Side-chain edits in a minibinder against an ACT domain-containing protein

The target, from an ACT domain-containing protein of a Clostridiaceae bacterium: MTNKNREKFYLIEKNACPEVFRKVIKVKDGIRKKYYPSINQAVKEVGISRSAYYKYHKSVYTYQGSDLDSIDIFNIISEIDLVSPLDVLLIFDENSAKIISIQQSPVTRGMSTIQIICRNLFKSRADKIIQSLQKINGIIQVNHNAIRG

The starting design, a minibinder of 93 residues: MPSARIDRDDVRRLVRALMSERPEATISRTDDDDGPTYILRVKSPEGPPGPITFQQDPEKPDEFVARVAPELLPWFQRVLDRHGLARLRLRDA

Predicted structure:
Amino acid sequence: MTNKNREKFYLIEKNACPEVFRKVIKVKDGIRKKYYPSINQAVKEVGISRSAYYKYHKSVYTYQGSDLDSIDIFNIISEIDLVSPLDVLLIFDENSAKIISIQQSPVTRGMSTIQIICRNLFKSRADKIIQSLQKINGIIQVNHNAIRG
Amino acid sequence: MPSARIDRDDVRRLVRALMSERPEATISRTDDDDGPTYILRVKSPEGPPGPITFQQDPEKPDEFVARVAPELLPWFQRVLDRHGLARLRLRDA
């Protein structure tokens, strides 16, 4: 009877992933979608060697985040004349955040308050969202909490 | 439903104006095959509540189509006038 750690994978954001692994995914995807008649043509078109493809093809997969491992909660206060909840939502969508909840209070004394909850948001994307928000004149407060599963 | 094409900066200005004038207005979003649609639910001072939607163009992300519930249109046009957005012309489909 053999014990194996089959579930030991690292999760890497696509844009931080080494190019060779991104190319492996492109080959796997192209074969599945029948864009190429053979593996030899697929690796040639994508620009990776056959040996590199076979070395990694059983070890590199896409992850769609259907199983929730993390929750990120943002509470954002802004001056409505300068920044609205739409301005905030556009920043989240431009960073490809998976928004699962939007909660909002009525505008009070010119202040807009919005809570946004995201799922499976990498820390690098969360940091980028915070940086983008903090550069906007009219953002008063950005609170961020992450809950890992 | 009356509609207009509107660029990203004008959408942002318009939503700030609408929510400043109507503090109880809420925003939500939906995803569909054509990308996100942002839905502003607002009540005009004189009429029933209704939606104003902003659908982002999937091929031109800086362009949106604004659609306004017909019952909001007279007030919506006054908001446009007050905020220097009168050049946005709404058209019936």

The site centered on a target helix that presented nonpolar Pro85, Leu86, Leu89 and Leu90 beside acidic Asp87, Asp93 and Glu94. It also took in the preceding loop, from Ile80 to Ser84, and a strand carrying Ile102 and Gln104 that led to Pro106 and Val107.

The binder met this surface with its first helix (Arg8, Arg12, Val15, Arg16, Met19 and Ser20), the following loop (Pro23 to Ala25), and a pair of strands (Thr26, Ile27 and Arg29 on one, Tyr38 on the next). Each trial edited the best design so far, called the parent sequence. All structures, gains, losses and neutral effects described here are computational estimates, not measurements.

In the first trial, our calculations indicated that Met19→Arg + Phe64→Met disfavored complex formation. Met19 had rested against the target's Ile80 and Pro85. Arginine kept Pro85 and hydrogen-bonded to the target's Ser112 but gave up Ile80, and the binder's Arg16 and Pro23 lost hydrogen bonds to the target backbone. Position 64, on a later strand, only grazed the target's Leu90 with either side chain. The new polar contact apparently did not repay the losses.

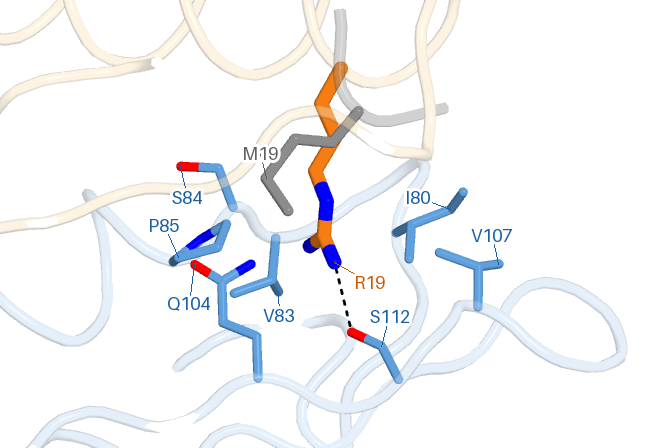
Met19→Arg near the target's Ile80, Pro85 and Ser112, with the old side chain gray, the new one orange and target residues blue. Throughout, dashed lines are the polar contacts of just the one model drawn; the text follows the consensus of the predictions, so the two can differ.

With Pro23→Phe + Pro36→Tyr, the binder was predicted to be far looser than the parent sequence. Pro23 had lain against the target's Val107, their backbones hydrogen-bonded, while Pro36 skimmed the target's Asp93. The variant could not be placed reliably. Proline restricts the backbone, so either replacement may have disturbed the binder's local shape.

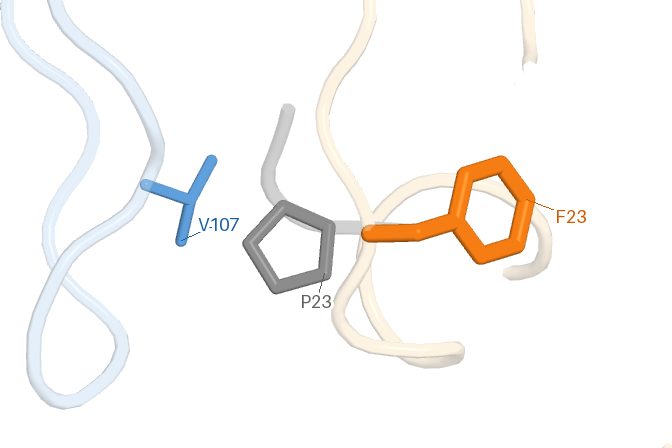
Pro23→Phe, laid onto the parent's pose, beside the target's Val107.

Set against the parent sequence, Val11→Thr + Arg16→Ile was inferior in predicted binding. Arg16 had followed the target loop and hydrogen-bonded to the backbone of its Asp81. Isoleucine still lay along that loop, but its side chain could donate no such bond, and the binder's Arg12 lost its salt bridge to the target's Asp87. Thr11, like valine, only brushed the target's Leu86. Nonpolar contact seemed a poor substitute along this acidic edge.

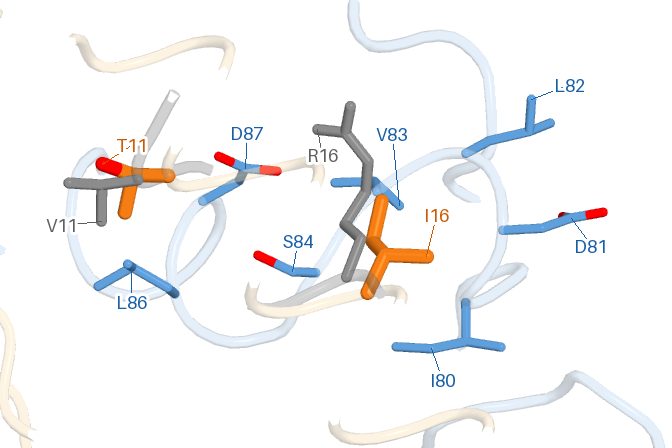
Arg16→Ile and Val11→Thr with the target's Asp81, Ser84, Leu86 and Asp87.

Modeled next was Glu24→Asp + Arg29→Ile, which appeared to impair binding severely. No dependable complex emerged. Glu24 had touched the target's Pro106, and Arg29 had paired with the target's Asp93 while leaning on Ile102. Isoleucine cannot form that salt bridge, a plausible cause, although shortening residue 24 may have contributed.

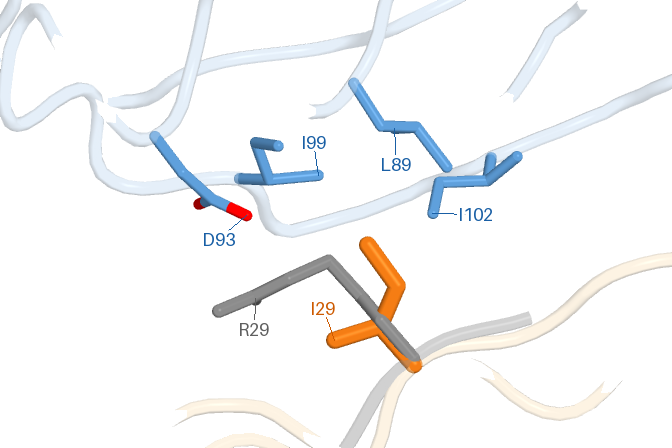
Arg29→Ile, laid onto the parent's pose, near the target's Asp93 and Ile102.

The Ser20→Thr + Phe64→His edits compromised predicted affinity. Threonine preserved serine's hydrogen bond to the target's Asp81, whereas histidine lost phenylalanine's faint contact with the target's Leu90. Such small differences did not clearly explain the result.

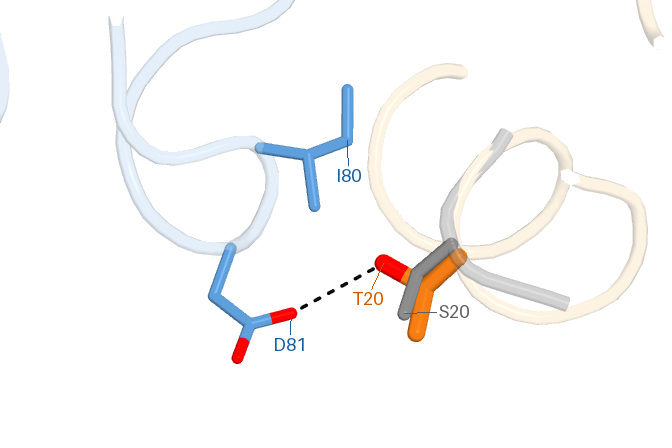
Ser20→Thr beside the target's Ile80 and Asp81.

Our calculations indicated that Thr26→Arg + Lys43→Pro favored complex formation, and this variant became the parent sequence. Arg26 lay against the target's Gln104 as threonine had, and loop position 43 made no lasting target contact before or after. Elsewhere, the binder's Val11 settled against Leu86 and its Ile27 against Pro85, while its Met19 left Ile80. Arg16 gave up the target's Ser84 and Asp81 backbone, and in this model it formed a salt bridge with Asp87. Proline may have stiffened the loop, or arginine may have suited the acidic site, but neither edit was tested alone.

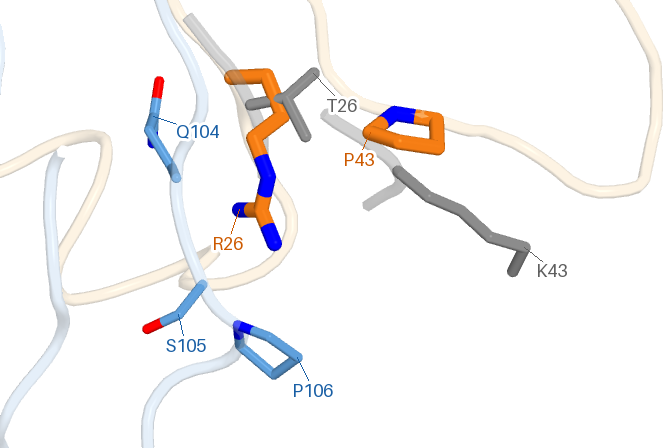
Thr26→Arg and Lys43→Pro, with the target's Gln104, Ser105 and Pro106.

Arg12→Lys + Arg29→Pro was expected to bind much more loosely than the new parent sequence, and its position on the target was uncertain. Arg12 had touched the target's Leu90 and paired with Asp87, and lysine at least kept the charge. Proline removed both the partner of the target's Asp93 and a backbone NH within a strand, making it the likelier source of trouble.

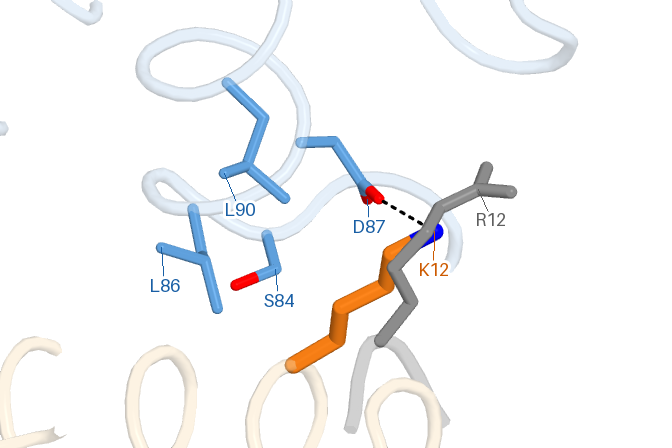
Arg12→Lys near the target's Leu86, Asp87 and Leu90.

Compared with the parent sequence, Arg16→Lys + Phe64→Gln showed greatly inferior computed binding. Lys16 hydrogen-bonded to the backbone of the target's Leu82 but lacked arginine's contact with Val83 and salt bridge to Asp87. Gln64 abandoned the target's Leu90, against which Phe64 had come to rest. The binder's Val11, Arg12 and Ser20 also lost contacts. Positive charge alone may not replace arginine's broad guanidinium group, though losing the aromatic ring could have mattered too.

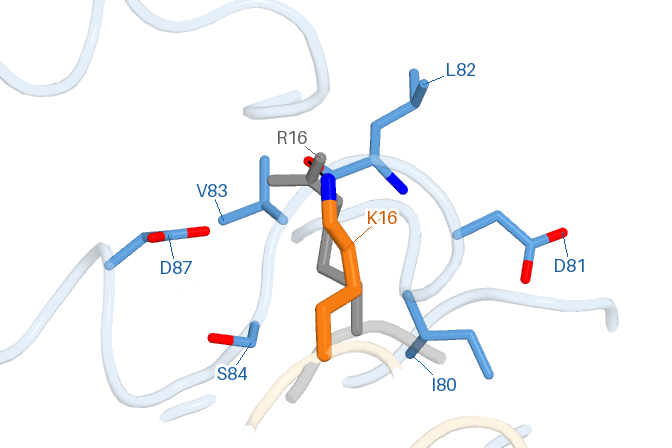
Arg16→Lys with the target's Leu82, Val83 and Asp87.

When Arg12→Lys + Tyr38→Ala was modeled, it appeared to impair binding heavily, leaving no trustworthy arrangement of the two chains. Tyr38 had covered the target's Leu86, Leu89 and Leu90 and hydrogen-bonded to Asp93, serving both the nonpolar and acidic parts of that helix. Alanine's methyl group could hardly do either job. That loss probably outweighed the milder edit at position 12.

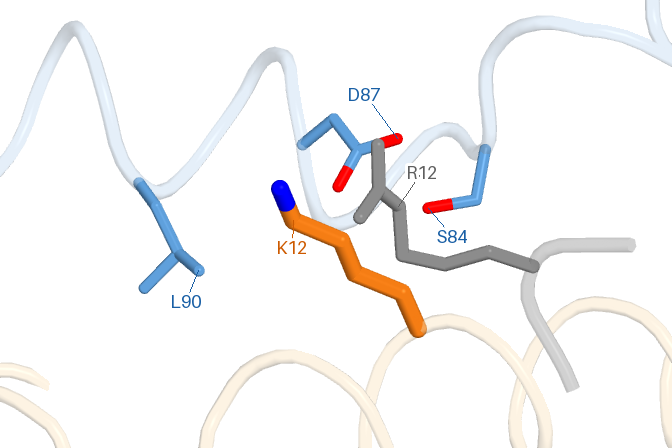
Arg12→Lys beside the target's Ser84, Asp87 and Leu90.

Pro23→Asn + Ile27→Leu sharply compromised predicted affinity. Asn23 stayed against the target's Val107 and added hydrogen bonds to its backbone. Leu27 kept the target's Pro85 and Leu86 and reached Leu89, but lost the backbone hydrogen bond to Gln104. These contacts did not account for so large a drop, which may instead have reflected the loss of proline's rigidity.

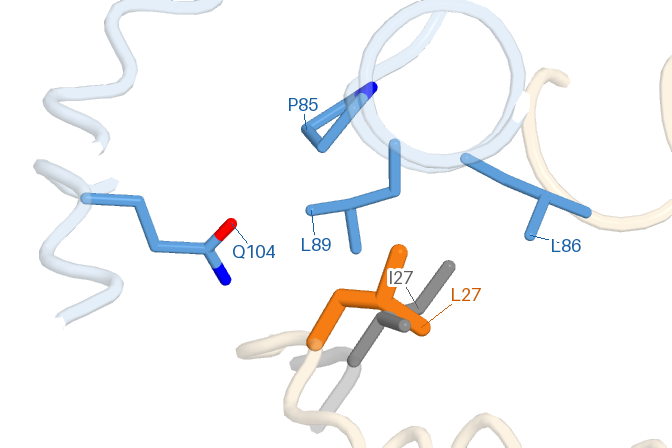
Ile27→Leu among the target's Pro85, Leu86, Leu89 and Gln104.

The binder carrying Arg12→Tyr + Tyr38→Ile was computed to be far looser than the parent sequence, with no convincing placement. Tyrosine at position 12 could not preserve the salt bridge to the target's Asp87. Isoleucine at 38 remained hydrophobic but had neither a ring to span the target's leucines nor a hydroxyl for Asp93. Either loss could have been responsible.

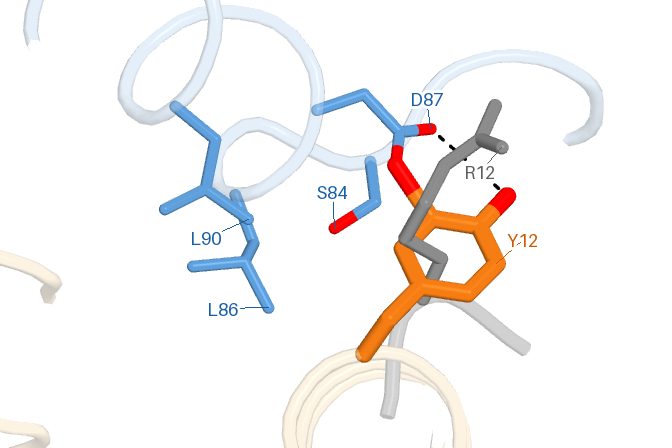
Arg12→Tyr near the target's Leu86, Asp87 and Leu90.

Against the parent sequence, Arg12→Ala + Arg26→Ala proved inferior in modeled binding. Ala12 lost the salt bridge and the contact with the target's Leu90, only skimming Ser84 and Asp87, and Ala26 scarcely reached the target's Gln104. The binder's Val15 and Arg16 gained contacts along the target loop, apparently too little to replace the long, charged side chains.

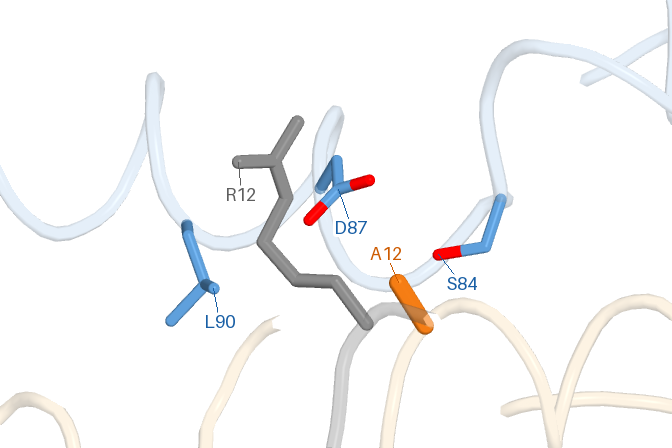
Arg12→Ala with the target's Ser84, Asp87 and Leu90.

In the model, Val11→Met + Ser20→Gly appeared to leave binding about the same, so the parent sequence was retained. Methionine extended from the target's Leu86 to Leu90, while glycine gave up the hydrogen bond to Asp81. The binder's Phe64 no longer rested on Leu90, and its Arg12 lost close packing with Asp87. Gains and losses may have canceled.

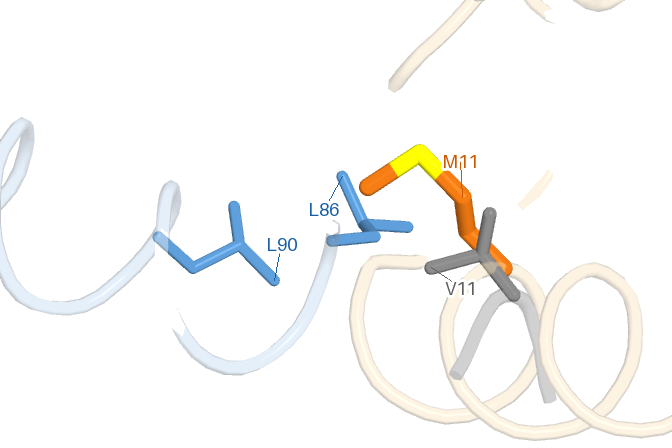
Val11→Met beside the target's Leu86 and Leu90.

Val15→Asp + Arg16→Tyr greatly reduced predicted affinity, and the variant found no well-defined seat on the target. Val15 had sat against the target's Leu86, where burying a carboxylate would probably be costly, especially near Asp87. Tyrosine also removed the positive charge with which Arg16 had engaged that aspartate.

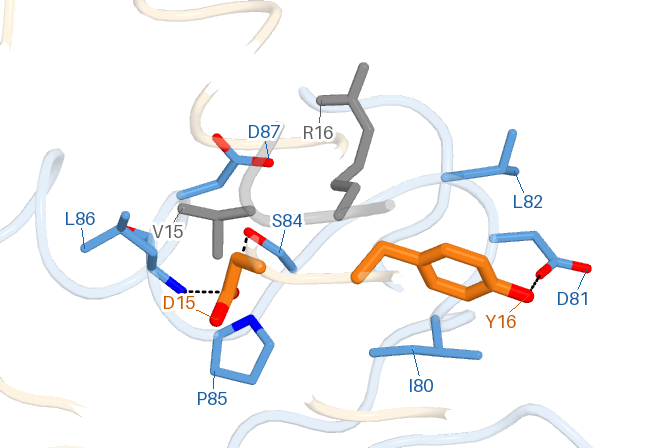
Arg16→Tyr and Val15→Asp near the target's Leu82, Leu86 and Asp87.

Our calculations indicated that Arg12→Gln + Ile27→Met favored complex formation, and both edits passed into the parent sequence. Gln12 exchanged the salt bridge to the target's Asp87 for a hydrogen bond and still lay against Asp87 and Leu90. Met27 kept the target's Pro85 and Leu86, added Leu89 and lost the backbone hydrogen bond to Gln104. Leucine had made the same exchange in a variant that fared far worse, so the contacts alone did not explain the gain. Flexible methionine may have fitted better, or the difference may have lain in the accompanying edits.

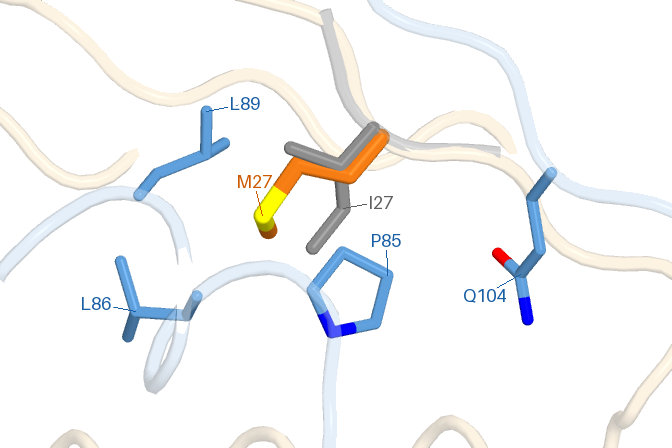
Ile27→Met among the target's Pro85, Leu86, Leu89 and Gln104.

Val11→Asp + Asp57→Phe gave a binder predicted to be looser than this parent sequence. Asp11 still touched the target's Leu86, and loop position 57 had no persistent target contact in either form. Placing a charge against leucine was the likely penalty, a reminder that a contact can survive while its chemistry deteriorates.

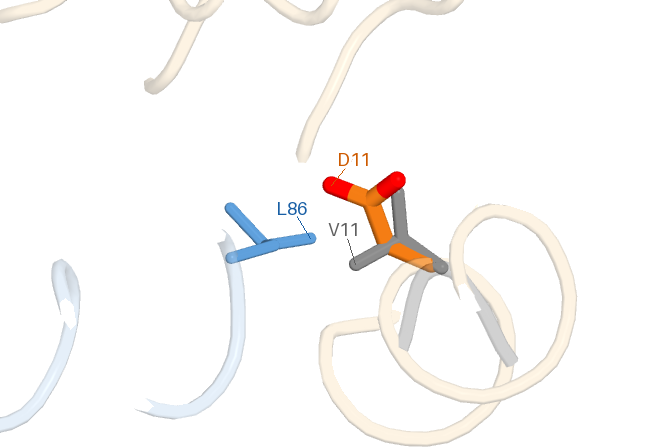
Val11→Asp beside the target's Leu86, with the old binder laid onto the new pose.

Set beside the parent sequence, Arg8→Gln + Val15→Tyr was far inferior in computed binding, and its bound geometry remained unresolved. Arg8 had lain across the target's Leu90 and formed a salt bridge with Glu94, which neutral glutamine could not reproduce. Tyrosine may also have been too bulky for valine's place against the target's Leu86.

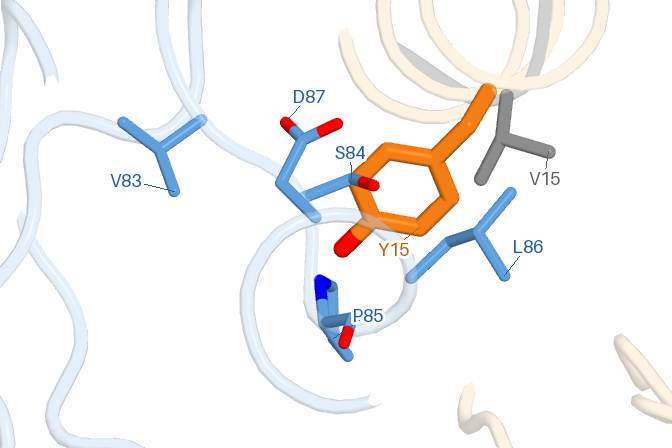
Val15→Tyr, laid onto the parent's pose, near the target's Ser84, Pro85 and Leu86.

Modeling Val11→Asn + Arg16→Phe suggested strongly impaired binding, with the binder sitting differently on the target. Arg16 had hydrogen-bonded to the backbone of the target's Leu82, touched Val83 and paired with Asp87. Phenylalanine instead lay among the target's Pro85, Ile102, Gln104 and Ile114, while Asn11 hardly reached Leu86. Arginine's polar interactions may have helped to fix the helix's orientation.

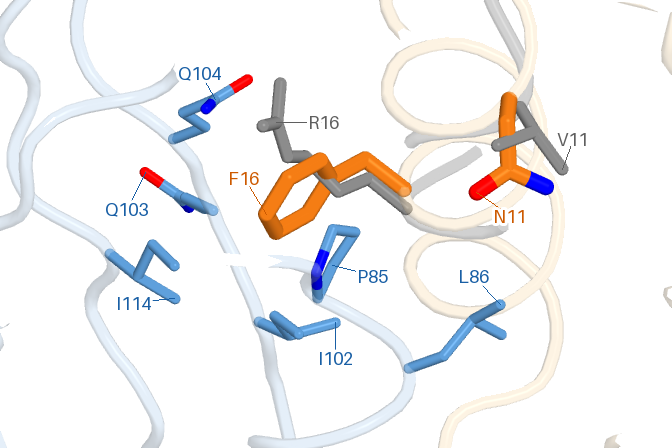
Arg16→Phe and Val11→Asn with the target's Pro85, Leu86, Ile102, Gln104 and Ile114, the old binder laid onto the new pose.

The best design overall carried Arg12→Gln + Thr26→Arg + Ile27→Met + Lys43→Pro. It was predicted to bind better than the starting design, and its interface was modeled with confidence.

Its sequence: MPSARIDRDDVQRLVRALMSERPEARMSRTDDDDGPTYILRVPSPEGPPGPITFQQDPEKPDEFVARVAPELLPWFQRVLDRHGLARLRLRDA

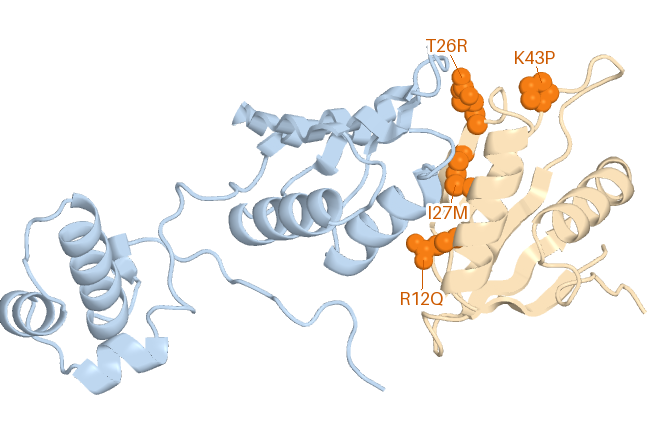
The whole final complex, with the target pale blue, the binder pale orange and the side chains that differ from the start as orange spheres.

The predictions favored a binder that covered the target's Pro85, Leu86, Leu89 and Leu90 with nonpolar side chains. These were valine at binder positions 11 and 15, methionine at 19 and 27, and aromatic rings at 38 and 64, with methionine also tolerated at 11 alongside Gly20. Around that patch, they favored partners for the target's acids: Arg8 for Glu94, Arg16 and Gln12 for Asp87, and Arg29 and the Tyr38 hydroxyl for Asp93. A neutral hydrogen-bonding side chain sufficed at position 12, and the bond from Ser20 to the target's Asp81 seemed more negotiable. At the edge, Pro23 and Arg26 met the target's Val107 and Gln104.

The predictions disfavored variants with polar or acidic residues at position 11, charge or bulk at 15, or replacements of Arg16, Pro23, Arg29, Tyr38 or Phe64. Because the edits always came in pairs, each of these preferences remains an inference about the individual position.